The target is the ribonuclease VapC from Actinomycetes.

Target sequence: MPEAVLDNSAYARIRTTPAVRDAVLEYVGSPLHTLRSVLVQRMEIGVSARDVAEYDAGMSVLAGMPVLPQTDAVVAVAHEMQRALVQRGTHRGPKVVDVVIAATALVHDAEVLHYDADYDLIADAEPRLRTRWVVPRGSVA

Starting binder: MKIFESSEEFSKEVDKTLLDFVKWYKENYGDELGDLLKPYLEFLKEKKLDFNLQNFYFYVLIEYGDAFEEFKKEKEKQ

Backbone model:
């Protein structure tokens, strides 16, 4: 599993939660594993900044995660995922941005590294999506 | 900030930036460079990881992000 998108649910815990920090560093400790980014995931990280200094620091971290392009295929897969969620009646659980992140990851053969149960709902609707809890669910706040 | 579209682009540009940062950190913080490097080397040993450029980059940004931003601002004024 060579590439992952680091969802904000995991990213946001790096500073406050040593287990998450260590898990992320271990993931990229193998030269075969790389972190990638997605436009809306970058923007979620950016909007959480309290000032320009924090924003710029976040963008420096994201510079280490080369962007996965949002192609026409991503648009199509995102709508297919949303439709599948509607068919299951779970579509109001995941945020729209989670679906876009998942679709981008699937199209580019990356997994989603996260701490958000909504990715389990998306994976249930689209079993080809690979997702990974950055640390076991419930092991941290 | 530059947005990279591939890991190859990142690697080509980041090698020099990290080397320059380490040199800058030694010049500005002297003996405190050991405080930066020793915990990282211990982490690699404990986890049985080889050195990895992306991993070191994230370590620097996570643990020494304020210093890294200071370094970048000084480079922009050249």
């Amino acid at each position: 599993m060579p590439e992952a998108v680091l969802d904000n649910s995991a990213y946001a815990r790096i500073r406050t939660t040593p287990a998450v920090r260590d898990a992320v560093l271990e993931y990229v400790g193998s030269p075969l594993h790389t972190l990638r980014s997605v436009l809306v995931q970058r923007m979620e990280i950016g909007v959480s900044a309290r000032d320009v200094a924090e924003y710029d620091a976040g963008m420096s971290v994201l510079a280490g995660m080369p962007v996965l392009p949002q192609t026409d295929a991503v648009v199509a897969v995102a709508h297919e995922m949303q439709r599948a969620l509607v068919q299951r009646g779970t579509h109001r659980g995941p945020k729209v941005v989670d679906v876009v992140i998942a679709a981008t990851a699937l199209v580019h053969d990356a997994e989603v590294l996260h701490y958000d149960a909504d990715y389990d709902l998306i994976a249930d609707a689209e079993p080809r999506l690979r997702t990974r809890w950055v640390v076991p669910r419930g092991s941290v706040a | 900030m530059k947005i990279f579209e591939s890991s190859e682009e990142f690697s080509k540009e980041v090698d020099k930036t990290l080397l320059d940062f380490v040199k800058w950190y030694k010049e500005n913080y002297g003996d405190e460079l050991g405080d930066l490097l020793k915990p990282y080397l211990e982490f690699l040993k404990e986890k049985k990881l080889d050195f990895n450029l992306q991993n070191f980059y994230f370590y620097v940004l996570i643990e020494y992000g304020d210093a890294f931003e200071e370094f970048k601002k000084e480079k922009e004024k050249q």

All structures and binding effects here are computed predictions that would need testing in the lab.

## Trial 1: I3V/Q54D/L61K

I3V/Q54D/L61K ranked far worse than the starting design. In the binder, I3 had rested against target R42 and V67, Q54 had hydrogen-bonded to the backbone of target G64, and L61 had covered target S60 and V61. The variant could not be placed reliably on the target. New charges beside largely uncharged surface may have been costly, but the edits could not be separated.

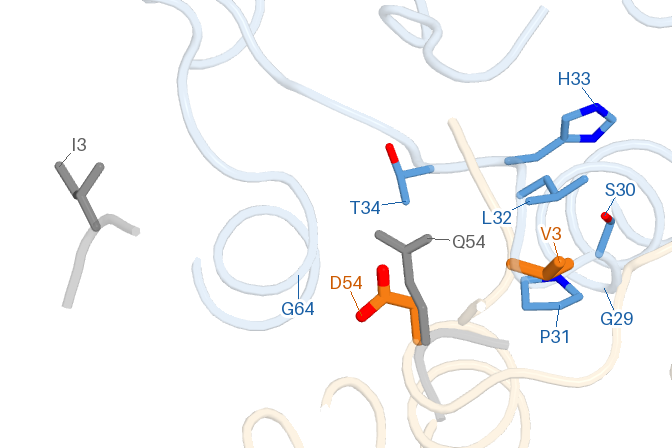
Q54D and I3V overlaid on the earlier pose near target T34 and G64, with old side chains gray, new ones orange and target residues blue. Here and below, any dashes link polar atoms that lie close in one sampled model; the text follows the consensus of the predictions, so the two can differ.

## Trial 2: N55R

N55R was strongly favored by the calculation. On the binder's third helix, N55 had hydrogen-bonded to the backbone of target L25. Arginine kept that bond, added one to the backbone of target V28 and lay against both residues. Here a target helix gives way to a loop, where backbone carbonyls are often exposed, so a long hydrogen-bond donor plausibly fitted well. This became the working design.

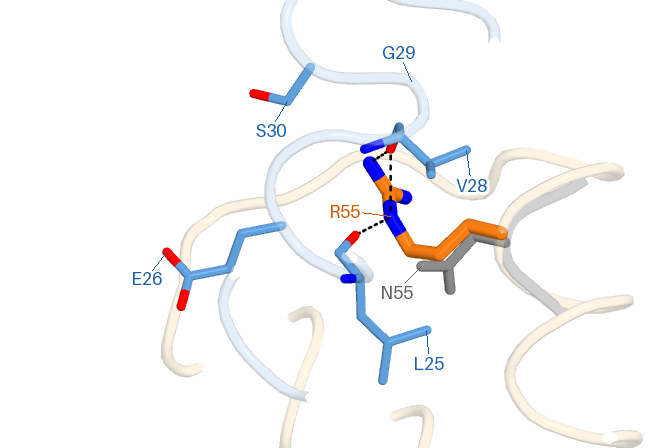
N55R beside target L25, V28 and G29.

## Trial 3: F10M/R55D/Y57R

F10M/R55D/Y57R scored far below the working design. Aspartate at binder position 55 still touched target V28 but lost the backbone bonds, as expected of a side chain that cannot donate to carbonyls. Binder R57 lost the tyrosine's bond to the backbone of target S60, and M10 met target A63 instead of G64. The whole binder also shifted, so the blame could not be pinned on one edit.

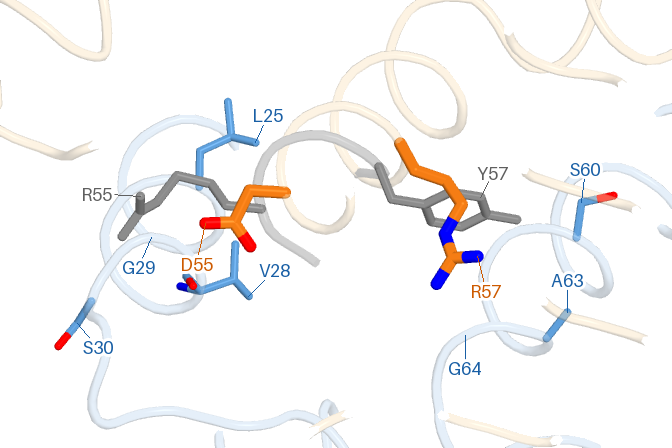
R55D and Y57R with target L25, V28, S60 and G64.

## Trial 4: E5K/F10M/R55N/Y57R

E5K/F10M/R55N/Y57R ranked worse than the working design. Binder N55 held the backbone of target L25 but not that of V28, R57 bonded to target G64 instead of S60, and K5 lost the backbone bond to target R36. The pose moved again. The setback was smaller than in trial 3, which fits asparagine being a better donor than aspartate, although E5K also differed.

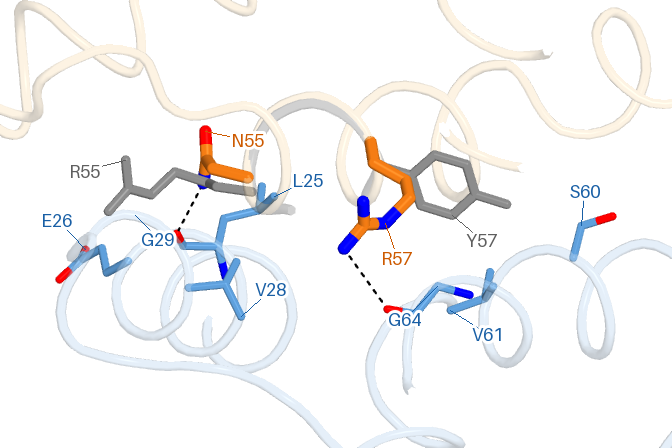
R55N and Y57R with target L25, V28, S60 and G64.

## Trial 5: M1A/E5K/F58Y

M1A/E5K/F58Y was predicted to be harmful. Binder F58 had sat among target V28, L35, G64 and M65, a mostly nonpolar patch. Tyrosine bonded to the backbone of G64 but no longer packed against M65, and its hydroxyl may have suited that setting poorly. The other edits also gave up contacts: A1 let go of target S60 and A63, and K5 only brushed target R36.

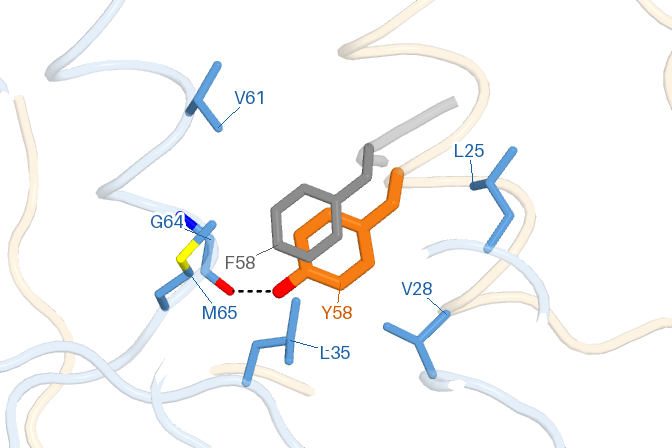
F58Y among target V28, L35, G64 and M65.

## Trial 6: Y59W/L61T

Predicted affinity was higher with Y59W/L61T. Binder Y59 had only grazed target L25, whereas the larger tryptophan settled against it, plausibly burying more nonpolar surface. T61 kept the leucine's contacts with target S60 and V61. Nearby, binder R55 gained a hydrogen bond to target S30, and F58 reached target I14 and V24. Neither edit was tested alone, and both joined the working design.

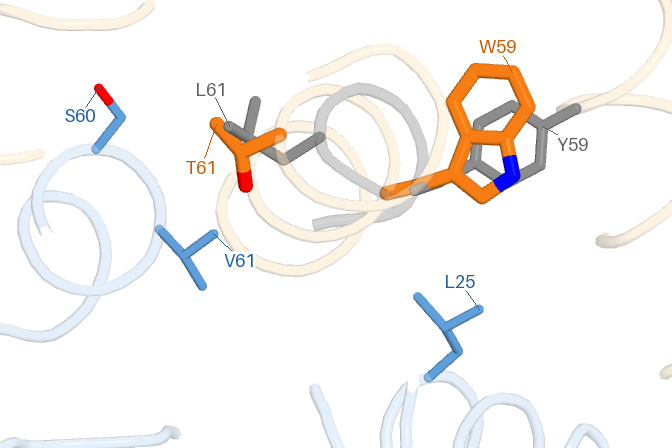
L61T and Y59W beside target L25, S60 and V61.

## Trial 7: E5I/L49N/Q54N

E5I/L49N/Q54N was strongly disfavored by the calculation. Binder Q54 had bonded to the backbones of target L35 and G64, while the shorter asparagine made no lasting contact. I5 lost the backbone bond to target R36, and N49 hardly reached target E26. Binder R55, though unedited, also lost its bonds to target V28 and S30. The cost may have come from loosening several places at once.

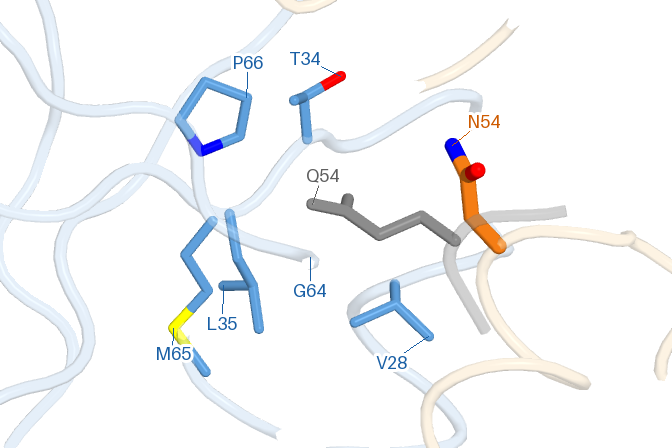
Q54N near target V28, L35 and G64.

## Trial 8: F10D/L49F/Q54M/I62R

F10D/L49F/Q54M/I62R ranked far worse, and the prediction found no dependable binding arrangement. Binder F10 had lain on target G64 and P66, and I62 on target I14 and V61, so both edits put charge where nonpolar packing had been. M54 lacked glutamine's hydrogen-bonding amide, and F49 added bulk beside target E26. Any of these could have contributed.

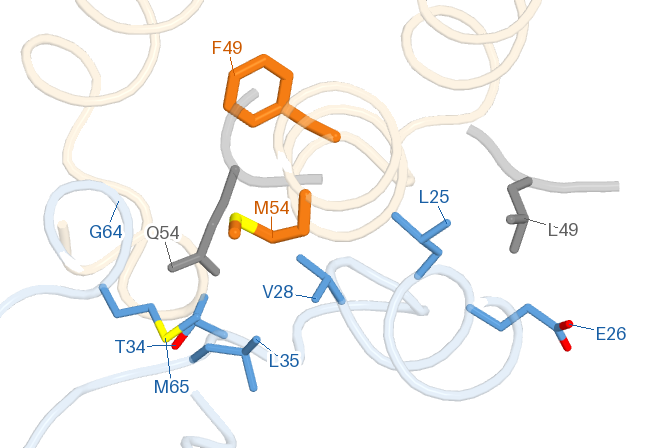
Q54M and L49F overlaid on the earlier pose near target E26, V28, L35 and G64.

## Trial 9: R55W

With R55W alone, predicted affinity was far lower. Tryptophan packed against target V24, L25 and V28, but the arginine's hydrogen bonds to the L25 and V28 backbones and to S30 all disappeared. This single edit suggested that covering the spot was not enough: a rigid ring apparently could not replace a flexible side chain with several donors.

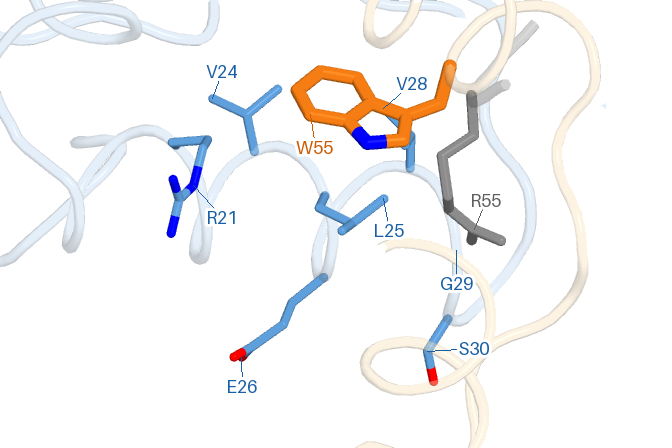
R55W beside target V24, L25, V28 and S30.

## Trial 10: S6Y/F43Y

S6Y/F43Y scored below the working design. Locally both edits added contacts, with binder Y6 resting on target P66 and Y43 bonding to target D22 while staying on L25. However, binder I3 lost touch with target V67, and F4 lost both its packing on P66 and its backbone pairing with V67. The bulky Y6 may have displaced the binder's N-terminal loop.

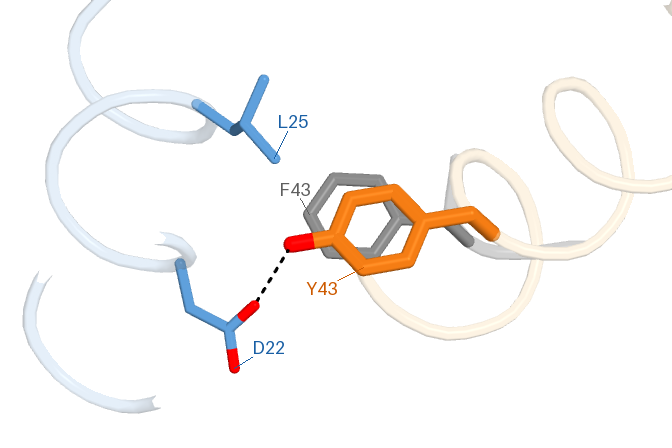
F43Y beside target D22 and L25.

## Trial 11: Q54D/R55N/Y57L/E63N

Q54D/R55N/Y57L/E63N ranked far worse and gave no trustworthy pose. Binder Q54, R55 and Y57 had all hydrogen-bonded to the target's backbone, at L35 and G64, at L25 and V28, and at S60, respectively. Binder E63 had formed a salt bridge with target R21. Changing so many polar contacts of the third helix together probably left it poorly anchored.

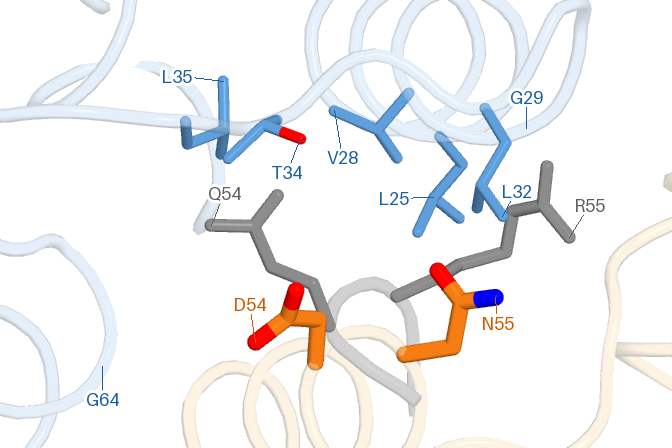
R55N and Q54D with target L25, V28, L35 and G64.

## Trial 12: K47W/R55F/T61S/F68W

K47W/R55F/T61S/F68W was predicted to be very harmful. Binder W47 gave up the lysine's salt bridges to target D22 and E26. F55 lay against target V28, G29 and L32 without hydrogen bonds, echoing the tryptophan in trial 9. Binder S61 and W68 both lost packing on target S60. Trading positive charges for rings likely suited this acidic, carbonyl-rich edge badly.

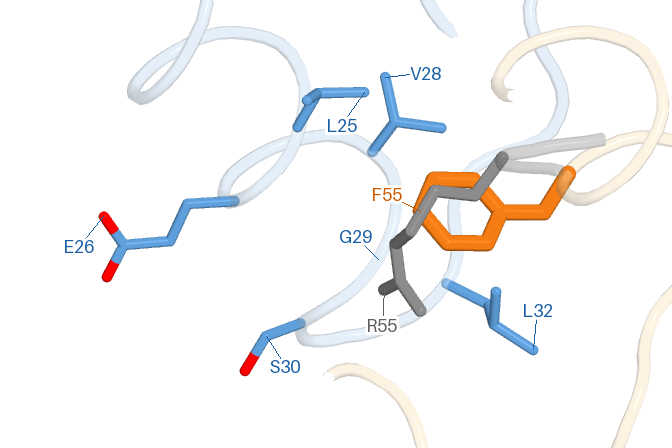
R55F near target L25, V28, G29 and L32.

## Trial 13: E13D/Y29R/Q54N/E63L

E13D/Y29R/Q54N/E63L scored above the working design. The contacts did not readily explain why. Binder N54 lost the glutamine's backbone bonds, L63 exchanged a salt bridge with target R21 for packing against it, and binder positions 13 and 29 stayed off the interface. Elsewhere, binder F4 and F10 gained target A63, and F43 gained D22. Q54N had also appeared in trial 7, so its effect may depend on the accompanying edits. The whole set was carried forward.

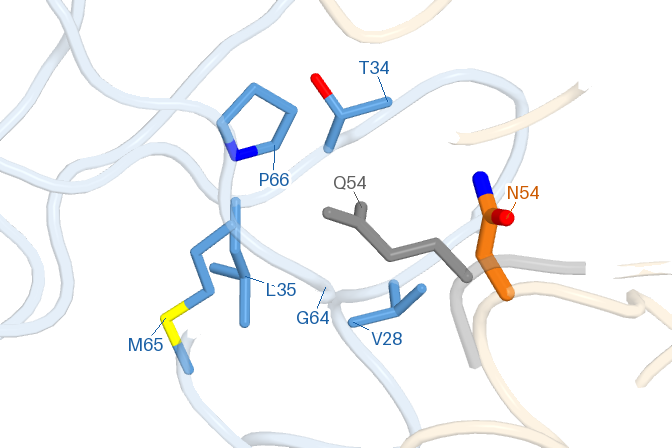
Q54N with target V28, T34, L35 and G64.

## Trial 14: S7D/Y64H/G65P

S7D/Y64H/G65P was favored by the calculation. Binder S7 had only skimmed the target, while D7 formed a salt bridge with target R36, despite sitting near the like-charged E3. Binder H64 made no lasting contact, and P65 just brushed target A57. Proline may have stiffened the start of the binder's fourth helix, and binder F10 gained target M65 and P66. All three edits entered the working design, their separate shares unknown.

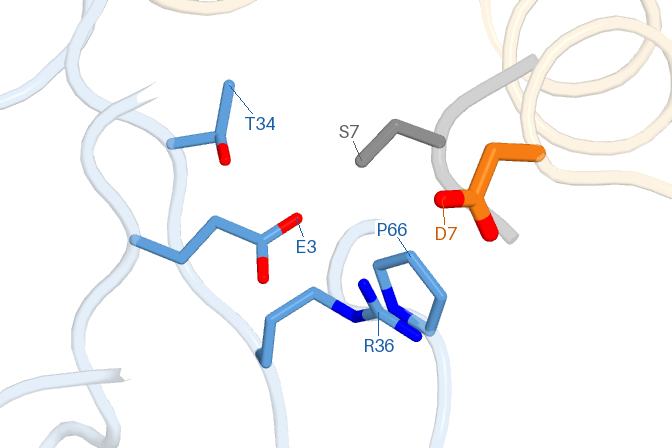
S7D near target E3, T34, R36 and P66.

## Trial 15: L63N

L63N was predicted to be harmless, ranking about level with the working design, and was not kept. Binder L63 had packed against target R21, whereas asparagine only grazed R21 and L25. The salt bridge from binder D7 to target R36 also vanished, along with D7's closeness to E3. Neither the leucine's packing nor that bridge therefore seemed essential.

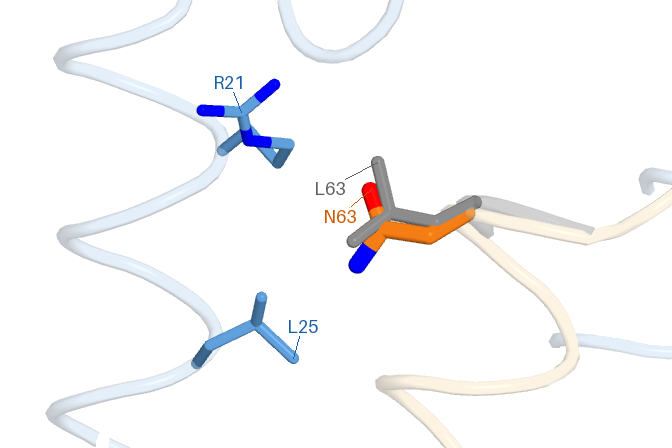
L63N beside target R21 and L25.

## Trial 16: D7S/F43N/R55M

Predicted affinity was far lower with D7S/F43N/R55M, and no reliable complex emerged. The edits removed the binder's charge facing target R36, its ring on target D22 and L25, and its donors to target L25, V28 and S30. Methionine is long and flexible but cannot donate hydrogen bonds from its side chain, so the result agreed with trial 9, though R55M was not isolated.

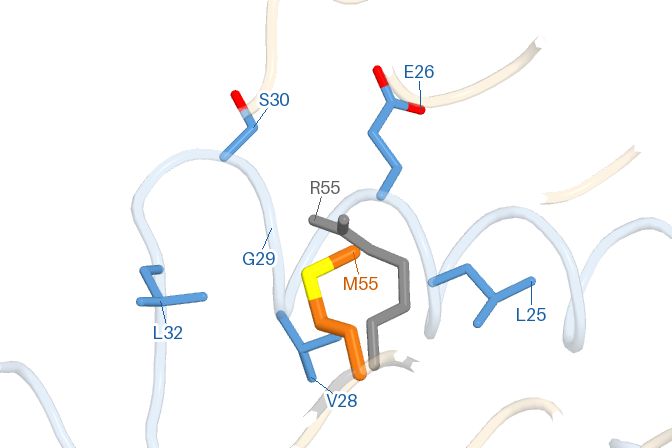
R55M near target L25, V28 and S30.

## What this target wants

The best design came from trial 14 and ranked far better than the start, with a confidently predicted interface. It carried S7D/E13D/Y29R/Q54N/N55R/Y59W/L61T/E63L/Y64H/G65P.

Final sequence: MKIFESDEEFSKDVDKTLLDFVKWYKENRGDELGDLLKPYLEFLKEKKLDFNLNRFYFWVTILHPDAFEEFKKEKEKQ

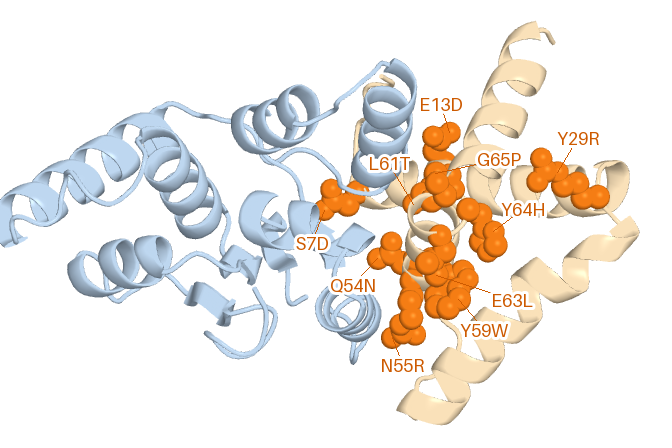
The final complex, with the target pale blue, the binder pale orange and side chains that differ from the start as orange spheres.

Above all, the predictions favor arginine at binder position 55, donating hydrogen bonds to the backbones of target L25 and V28 and to S30. It outranked asparagine and tryptophan in direct comparisons, and every variant that replaced it fared worse.

Around it, they favor nonpolar packing, though this evidence came from combined edits. Binder F58 filled the patch around target V28, L35, V61 and M65, while F43 and W59 covered target L25. Binder I62 met target I14 and V61, and F10 lay along target G64 to P66. The favored polar contacts included binder K47 with target E26, and Y57 with the backbone of target S60.

Other binder positions looked more forgiving. Position 63 accepted leucine or asparagine, the smaller threonine served at 61, and position 54 could give up its backbone bonds in the right setting. Aspartate at 7 paired with target R36 but was not shown to be necessary.

The predictions argue against side chains at binder position 55 that cannot match arginine's hydrogen bonding. More tentatively, they disfavor charges at positions 10, 54, 61 and 62, a hydroxyl on the ring at 58, and loss of the positive charge at 47.